The target is SMC-Scp complex subunit ScpB, from Parcubacteria group.

Target sequence: MAGLASKIESLLFVAGKPLTAKKIGELAETKEKDAEDALRELQREYLDRRSGIQLFSTGKTWQLGTAGNNSAVVEKFVKEEFAGELTRPQLETLTVIAYRGLISKGELEIIRGVSCGLILRNLMIRGLIDEEFDGKIKQSKYRISMEFARHLGLPSIEALPGYASLHSHEVIQTLMSQQSTKADEAKTE
Binder, starting design: MTDERLERALERARRLAERGGGARALRALLIFLMFNIFLEVIGERFPVRYDPDEDREEFERIRREFGDEFEDPLRALLEARRERARRRR

Predicted starting complex, target first:
């Protein structure tokens, strides 16, 4: 495996999301074409040795993933991770995220009254929530993962009892606005 | 959970917030939602680690603030789990 391919493998592993050959070239300080050639070679090497990790492409982006013929063992592991016990703080956090649908860390912390960074990371590692970047407010937001919703027997999180009433209810939005204003006033003092 | 219970809980949260208890109102509503709705959905599909004695004071406060609208479905769920565990021994 060439030195460039080794660097690209490390970038793909740590990124945990699809990357373009252009972005990879920028990070590895090489031309986009050379990054693309190395990506194809890395993909070939995974295929040739029948690796449990494969390199996938949508034409523009590249991402590591598990080999499709190992789906049974991967699925078993995922099911066991969902079987773990929920702690009280995890339940509280999941309840808020579920009924808000998509919520920022700041909004979550207003409702819970405590810092939530570690809990959010732990829930993401368990695959119970997903992070989504909101470019308009330049902040990450969180939602219940599709896999967790399916595990609960829901076609989507919107099927939760009371979701439509709670998701956009004026009382909840008013209470959150009042708490955000108090937090801003404390900062200026 | 019926819409009436949910609407009464929301109204009580609003009243508590009007008396200057906005943070407490949000906390109480979160606890109400978690125990009365969300846990019914996750029920036996996802295990919950919970000791009711650790939350007794908070449950008593919430019952005072929400009255009859607050049930303790988590306690009932955990008792049912304890009974099943005892039978499996």

Every complex here is a computed model, and every statement about binding is a prediction drawn from such models, not a measurement.

### Leu6Tyr and Gly22Val

Two swaps are made together in the starting design, the first incumbent: Leu6Tyr on the binder's helix 1 and Gly22Val in the loop after it. What should they do to binding?

Together they are expected to hurt. In the incumbent's model, Leu6 only grazes the target's Gly162, Ser165 and Leu166, and Gly22 has no lasting contact with the target. The variant's own placement is too uncertain to read new contacts from, so the contacts don't explain the loss or divide it between the swaps. The starting design remains the incumbent.

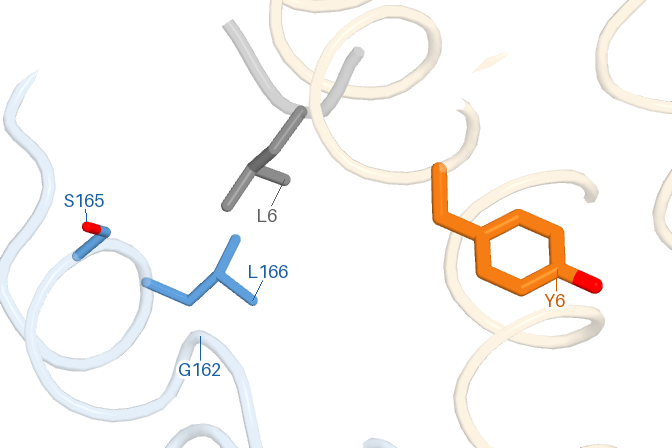
Close-up of Leu6Tyr, the variant laid onto the earlier design's pose, with the old side chain gray, the new one orange and the target's Gly162, Ser165 and Leu166 blue. The close-ups each come from a single predicted structure, whose polar contacts are dashed; the description keeps to bonds found in a majority of the models.

### Phe38Leu, Leu39Ala and Pro47Asn

Now three swaps go into the starting design: Phe38Leu and Leu39Ala on helix 2, and Pro47Asn in the loop that follows. How does the variant compare?

It is predicted to bind far more weakly. In the incumbent, Phe38 sits among the target's Leu94, Thr95, Ala98, Tyr99 and Leu160, while Leu39 rests against Leu91. Pro47 touches the target's Ala83 and Glu85, and its backbone hydrogen-bonds with that of Leu86. The variant has no reliable modelled pose. A likely contributor is lost nonpolar bulk, since leucine is smaller than phenylalanine and alanine smaller than leucine, but the three effects can't be separated. The incumbent is unchanged.

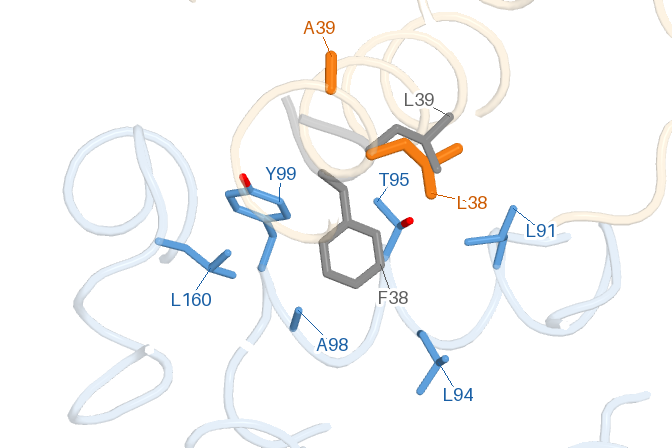
Close-up of Phe38Leu and Leu39Ala, the variant laid onto the earlier design's pose, with the target's Leu91, Leu94, Thr95, Ala98, Tyr99 and Leu160.

### Leu10Ala and Asp55Leu

What if the starting design takes Leu10Ala on helix 1 and Asp55Leu on helix 3?

This pair is expected to hurt, by a clear margin. Binder Leu10 packs against the target's Leu166 and His169, and binder Asp55 forms a salt bridge with the target's Arg88. No trustworthy pose emerges for the variant. Leucine has no charge with which to pair with Arg88, which may be part of the cost; the trimmed side chain at position 10 may be another part. The starting design stays in place.

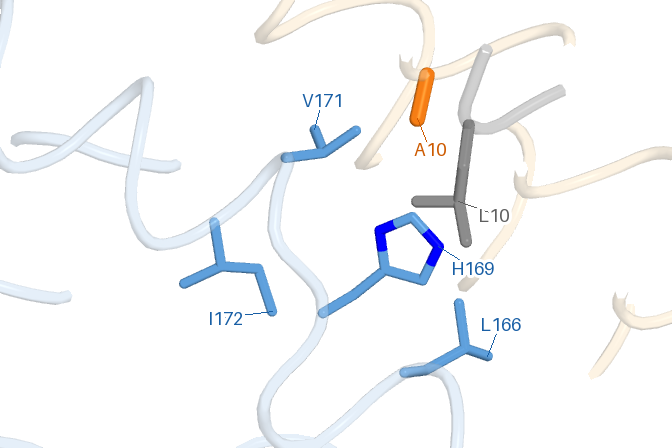
Close-up of Leu10Ala, with the target's Leu166, His169, Val171 and Ile172.

### Ile37Met and Ile42Glu

Two helix 2 residues change in the starting design: Ile37Met and Ile42Glu. Does binding survive the exchange?

The variant is predicted to bind far more weakly. Before the swaps, Ile37 lies against the target's Pro161 and Ile42 against its Leu152, both nonpolar partners. Afterward, the model gives no dependable arrangement. Placing a charged glutamate beside Leu152 is a plausible source of trouble, though Ile37Met came along and its share is unknown. The incumbent is still the starting design.

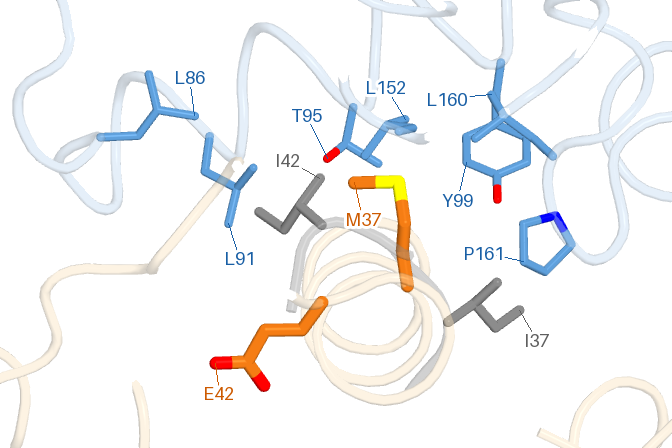
Close-up of Ile37Met and Ile42Glu, with the target's Leu86, Leu91, Thr95, Tyr99, Leu152, Leu160 and Pro161.

### Phe35Arg

A single swap on helix 2 of the starting design, Phe35Arg, trades an aromatic ring for a positive charge. Is that wise near the target's Arg88?

It is expected to help, and the variant becomes the new incumbent. Phe35 packs on Arg88 alone. Arg35 still lies close to that like charge, but it also packs on the target's Leu91 and forms a salt bridge with its Glu92. That opposite charge probably outweighs the repulsion. Nearby, binder Arg27 gains a side-chain hydrogen bond to the backbone of the target's Ile111, binder Phe38 reaches Leu91 and binder Val41 reaches Leu154, while binder Val48 loses Leu91.

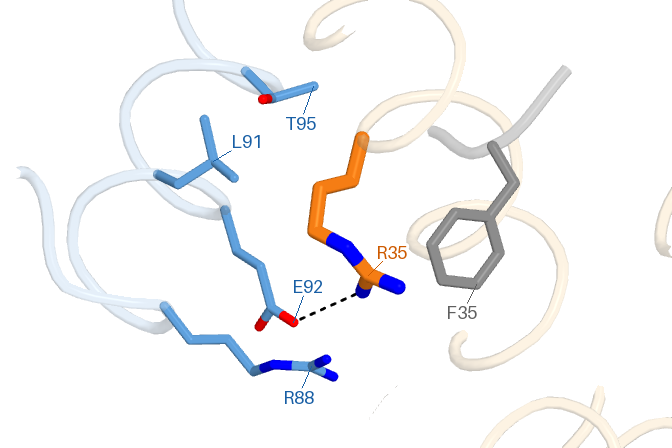
Close-up of Phe35Arg, the old binder laid onto the new pose, with the target's Arg88, Leu91, Glu92 and Thr95.

### Ile31Trp

With Arg35 now carried forward, Ile31Trp enlarges another helix 2 side chain. Does a bigger aromatic surface pay off?

The swap is predicted to make binding far weaker. Ile31 packs on the target's Glu92; Trp31 does too, and adds a hydrogen bond to it. Binder Arg27 also gains a salt bridge with Glu92. Yet the whole pose shifts, and contacts disappear elsewhere: binder Glu7 with the target's Ser165, Arg14 with Glu170, and Leu26 with Val171. The likely culprit is tryptophan's size, too great to fit without disturbing the rest. The Arg35 design remains the incumbent.

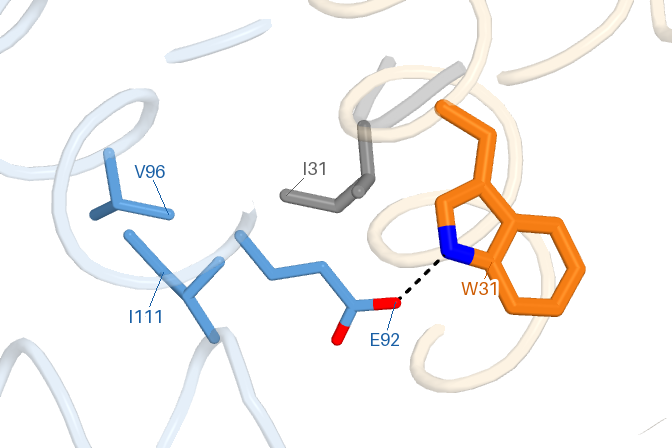
Close-up of Ile31Trp, with the target's Glu92, Val96 and Ile111.

### Arg35Ile and Glu58Leu

Can charge be removed from two places at once? Starting from the incumbent, Arg35Ile acts on helix 2 and Glu58Leu on helix 3.

Predicted binding is about the same, so the incumbent stays. Arg35 gives up its salt bridge with the target's Glu92, but Ile35 packs on Arg88, Leu91, Glu92 and Thr95. Glu58 loses its salt bridge with Arg88, along with its closeness to the like-charged Glu92, and Leu58 merely brushes Arg88. Binder Met34 gains Val96 and binder Val41 gains Leu152. Perhaps the new nonpolar contacts offset the lost charge pairs, but two swaps made together could also mask opposite effects.

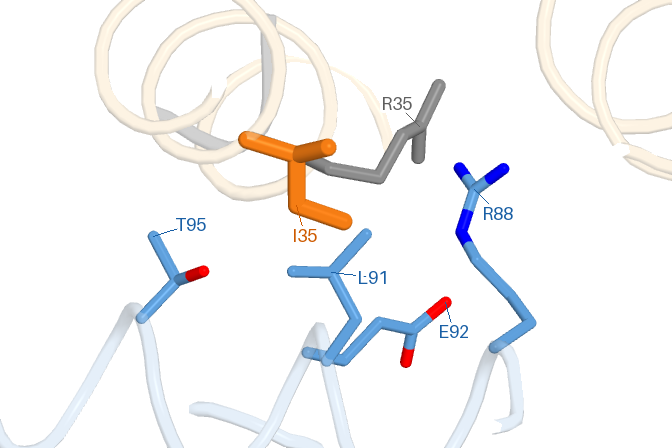
Close-up of Arg35Ile, with the target's Arg88, Leu91, Glu92 and Thr95.

### Arg35Tyr

Position 35 is tested again, this time alone: Arg35Tyr in the incumbent. Can a polar aromatic stand in for arginine?

Binding is predicted to be far weaker. Tyr35 packs on the target's Arg88 and hydrogen-bonds to it, but gives up Leu91 and the salt bridge with Glu92. Uncharged tyrosine can't replace that charge pair, and unlike Ile35 it makes no listed packing contact with Leu91 or Glu92 in compensation; this probably explains much of the drop. Binder Arg14, Arg27 and Phe38 also lose the target's Glu170, Gly113 and Leu152 in turn, while binder Phe46 gains His151. Arg35 is retained.

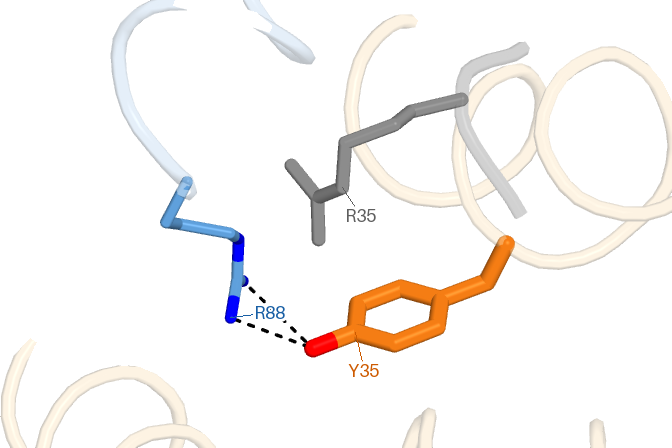
Close-up of Arg35Tyr, the old binder laid onto the new pose, with the target's Arg88.

### Glu7Arg, Ile31Leu and Ile37Val

Three swaps enter the incumbent: Glu7Arg on helix 1, then Ile31Leu and Ile37Val on helix 2. Where does the balance fall?

No real change is predicted, and the incumbent holds. Glu7 loses its hydrogen bond to the target's Ser165, and Arg7 finds no lasting partner. Leu31 keeps the contact with Glu92 and adds Arg112. Val37 has only slight contact with Tyr99, Pro161 and Leu166, where Ile37 packed on Pro161. Elsewhere, binder Arg35 gains packing on Arg88 and binder Val41 loses Leu154. Leucine is close to isoleucine in size and polarity, which may be why position 31 tolerates it within this set.

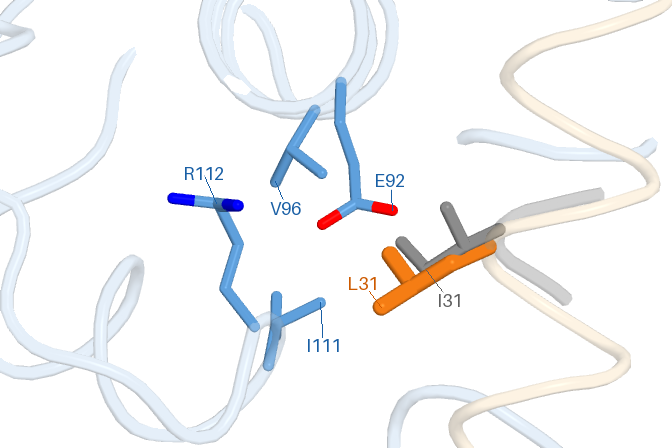
Close-up of Ile31Leu, with the target's Glu92, Val96, Ile111 and Arg112.

### Ala23Arg, Phe46Tyr and Arg49Glu

The incumbent next receives Ala23Arg on helix 2, with Phe46Tyr and Arg49Glu in the loop beyond it. What is the net effect?

The trio is expected to help, and all three swaps are carried forward. Ala23 barely meets the target's Leu175 and Gln178; Arg23 packs on both and its side chain hydrogen-bonds to the backbone of Leu175, despite lying near the like-charged Lys182. Tyr46 keeps Phe46's packing on Leu86, Leu128 and Phe148 while adding a hydrogen bond to Arg126. Glu49 loses the packing on Glu85 and Thr87 and the salt bridge with Glu85, keeping only the backbone hydrogen bond with Leu86. Elsewhere, binder Val41 gains Leu152 and binder Phe38 loses Tyr99. The new polar contacts at 23 and 46 likely contribute, but no swap is isolated.

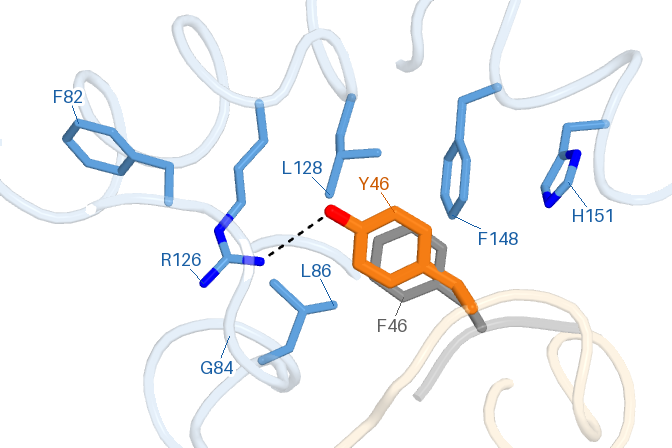
Close-up of Phe46Tyr, with the target's Phe82, Gly84, Leu86, Arg126, Leu128, Phe148 and His151.

### Pro47Gly

One loop residue changes in the new incumbent: Pro47Gly. Is the backbone contact here enough by itself?

The swap is expected to hurt. Gly47 keeps the backbone hydrogen bond with the target's Leu86 but loses proline's packing on Glu85. Glycine has no side chain to fill that place, a probable reason for the decline. Binder Arg35 also loses its packing on Glu92, while binder Phe38 gains Tyr99 and binder Ile42 gains Leu152. Pro47 stays.

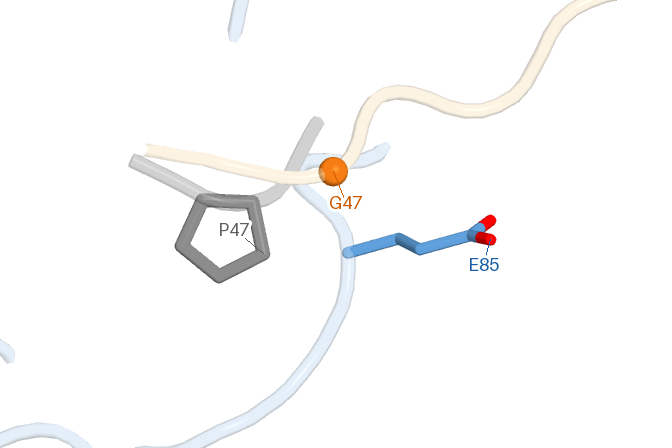
Close-up of Pro47Gly, with the target's Glu85.

### Arg14Met, Leu26Phe and Phe38Asn

How does the incumbent respond to Arg14Met on helix 1 together with Leu26Phe and Phe38Asn on helix 2?

A far weaker binder is predicted. Arg14 packs on the target's Glu170, Leu26 on its Val171, and Phe38 on Leu91, Leu94, Thr95, Ala98, Leu152 and Leu160. The variant yields no pose worth trusting. Polar asparagine is a poor match for Phe38's largely nonpolar surroundings and may account for some of the damage, though the other swaps could matter too. None is kept.

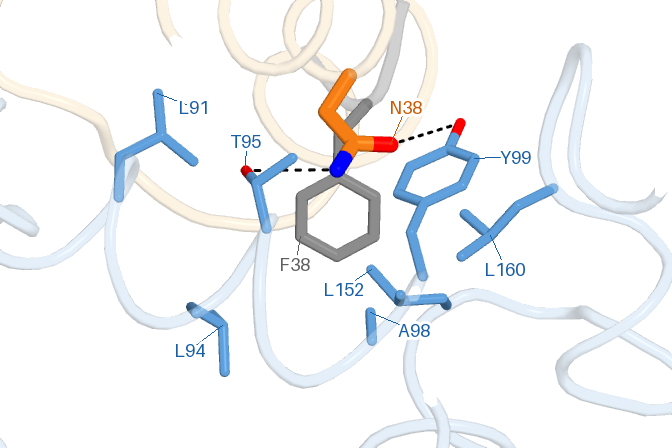
Close-up of Phe38Asn, with the target's Leu91, Leu94, Thr95, Ala98, Tyr99, Leu152 and Leu160.

### Leu10Glu, Leu39Asp and Tyr46Arg

Three charged residues are introduced into the incumbent: Leu10Glu on helix 1, Leu39Asp on helix 2 and Tyr46Arg in the loop. Can the interface accept them?

The variant is predicted to bind far more weakly. Leu10 packs on the target's Ser165 and His169, Leu39 on its Leu91, and Tyr46 on Leu86, Leu128 and Phe148 with a hydrogen bond to Arg126. The new side chains have no dependable modelled positions. Charge set against nonpolar neighbors, and arginine near the like-charged Arg126, probably work against binding, in unknown proportions. The incumbent is unchanged.

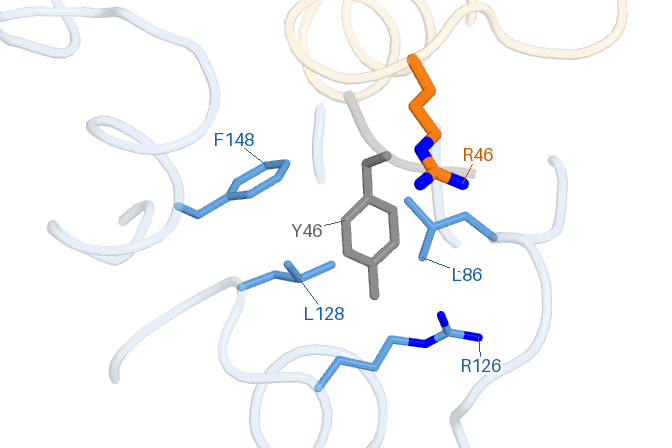
Close-up of Tyr46Arg, the variant laid onto the earlier design's pose, with the target's Leu86, Arg126, Leu128 and Phe148.

### Asn36Leu and Pro47Gly

Pro47Gly returns, now paired with Asn36Leu on helix 2 of the incumbent. Does the company change the result?

The pair is predicted to bind far more weakly, a larger drop than for Pro47Gly alone. Residue 36 has no lasting target contact before or after. Gly47 now loses both the packing on the target's Glu85 and the backbone hydrogen bond with Leu86. Binder Glu49 loses its own backbone bond with Leu86, and binder Phe38 loses Leu152. Asn36Leu may add to the harm, but its contacts don't show how. Both swaps are dropped.

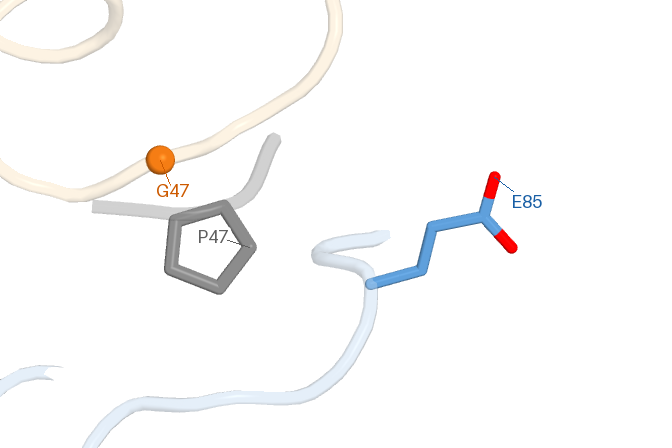
Close-up of Pro47Gly, with the target's Glu85.

### Ala9Leu and Ile42Val

The incumbent takes Ala9Leu on helix 1 and Ile42Val on helix 2. What do these modest nonpolar swaps achieve?

They are expected to help, and both are carried forward. Residue 9 has no lasting target contact in either form. Ile42 hardly meets the target's Leu91 and Leu152, whereas Val42 packs on Leu152. Binder Met34 gains Val96, Phe38 gains Tyr99 and Glu49 gains Thr87; against that, Arg35 loses packing on Glu92, Phe38 loses Leu152 and Val48 loses Leu86. The nonpolar match between Val42 and Leu152 may contribute, but Ala9Leu's share is unresolved.

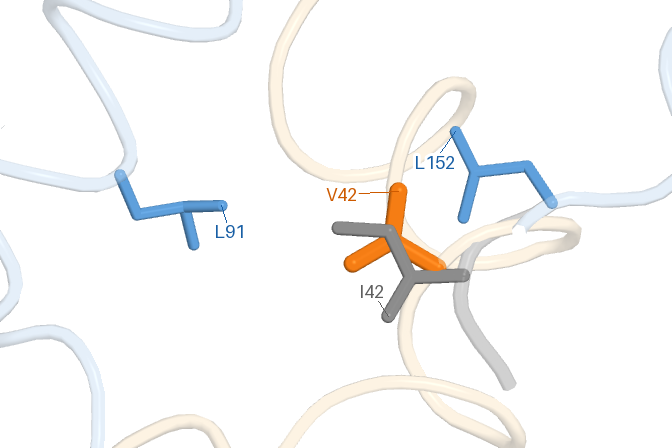
Close-up of Ile42Val, with the target's Leu91 and Leu152.

### The resulting design

The overall best is this last variant, carrying Ala9Leu, Ala23Arg, Phe35Arg, Ile42Val, Phe46Tyr and Arg49Glu. It is predicted to bind far more tightly than the starting design.

Binder, final design: MTDERLERLLERARRLAERGGGRRALRALLIFLMRNIFLEVVGERYPVEYDPDEDREEFERIRREFGDEFEDPLRALLEARRERARRRR

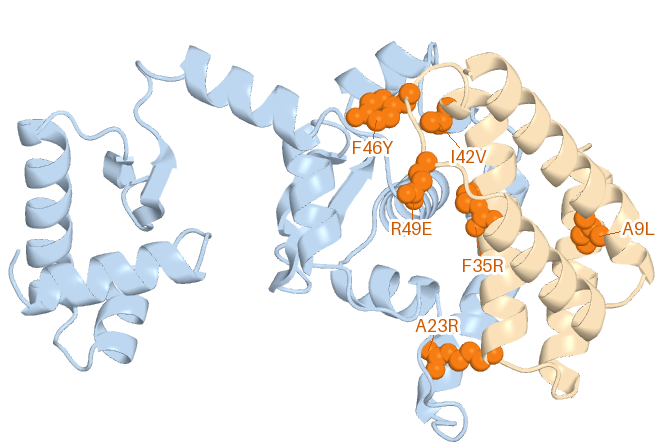
The whole final complex, with the target pale blue, the binder pale orange and the side chains that differ from the start shown as orange spheres.

### What this target wants from a binder

The predictions favor a nonpolar core on helix 2. Phe38 fills a largely nonpolar site, Leu39 meets the target's Leu91, and Val42 meets Leu152. Variants with smaller or polar residues at 38 and 39, or glutamate at 42, fare far worse, though always alongside other swaps. On helix 1, Leu10 appears worth keeping nonpolar and sizeable, with the same caution.

Position 35 should reach both Leu91 and Glu92 on the target. Arginine does so and beats phenylalanine and tyrosine in single swaps; isoleucine looks comparable, but was tried only with Glu58Leu. At position 31, a medium nonpolar side chain is favored over tryptophan.

At the edges, polarity appears useful where it finds a partner: Arg23 at Leu175 and Gln178, and Tyr46, which joins aromatic packing to a hydrogen bond with Arg126. Both arrived in one improved trio, so their separate value is unproven. Asp55, facing Arg88, is best left acidic on present evidence. Pro47 is the clearest loop position to preserve, since glycine there is predicted to weaken binding even by itself.

Avoid, then, charge against the target's leucines, oversized rings at position 31, and a bare glycine at position 47.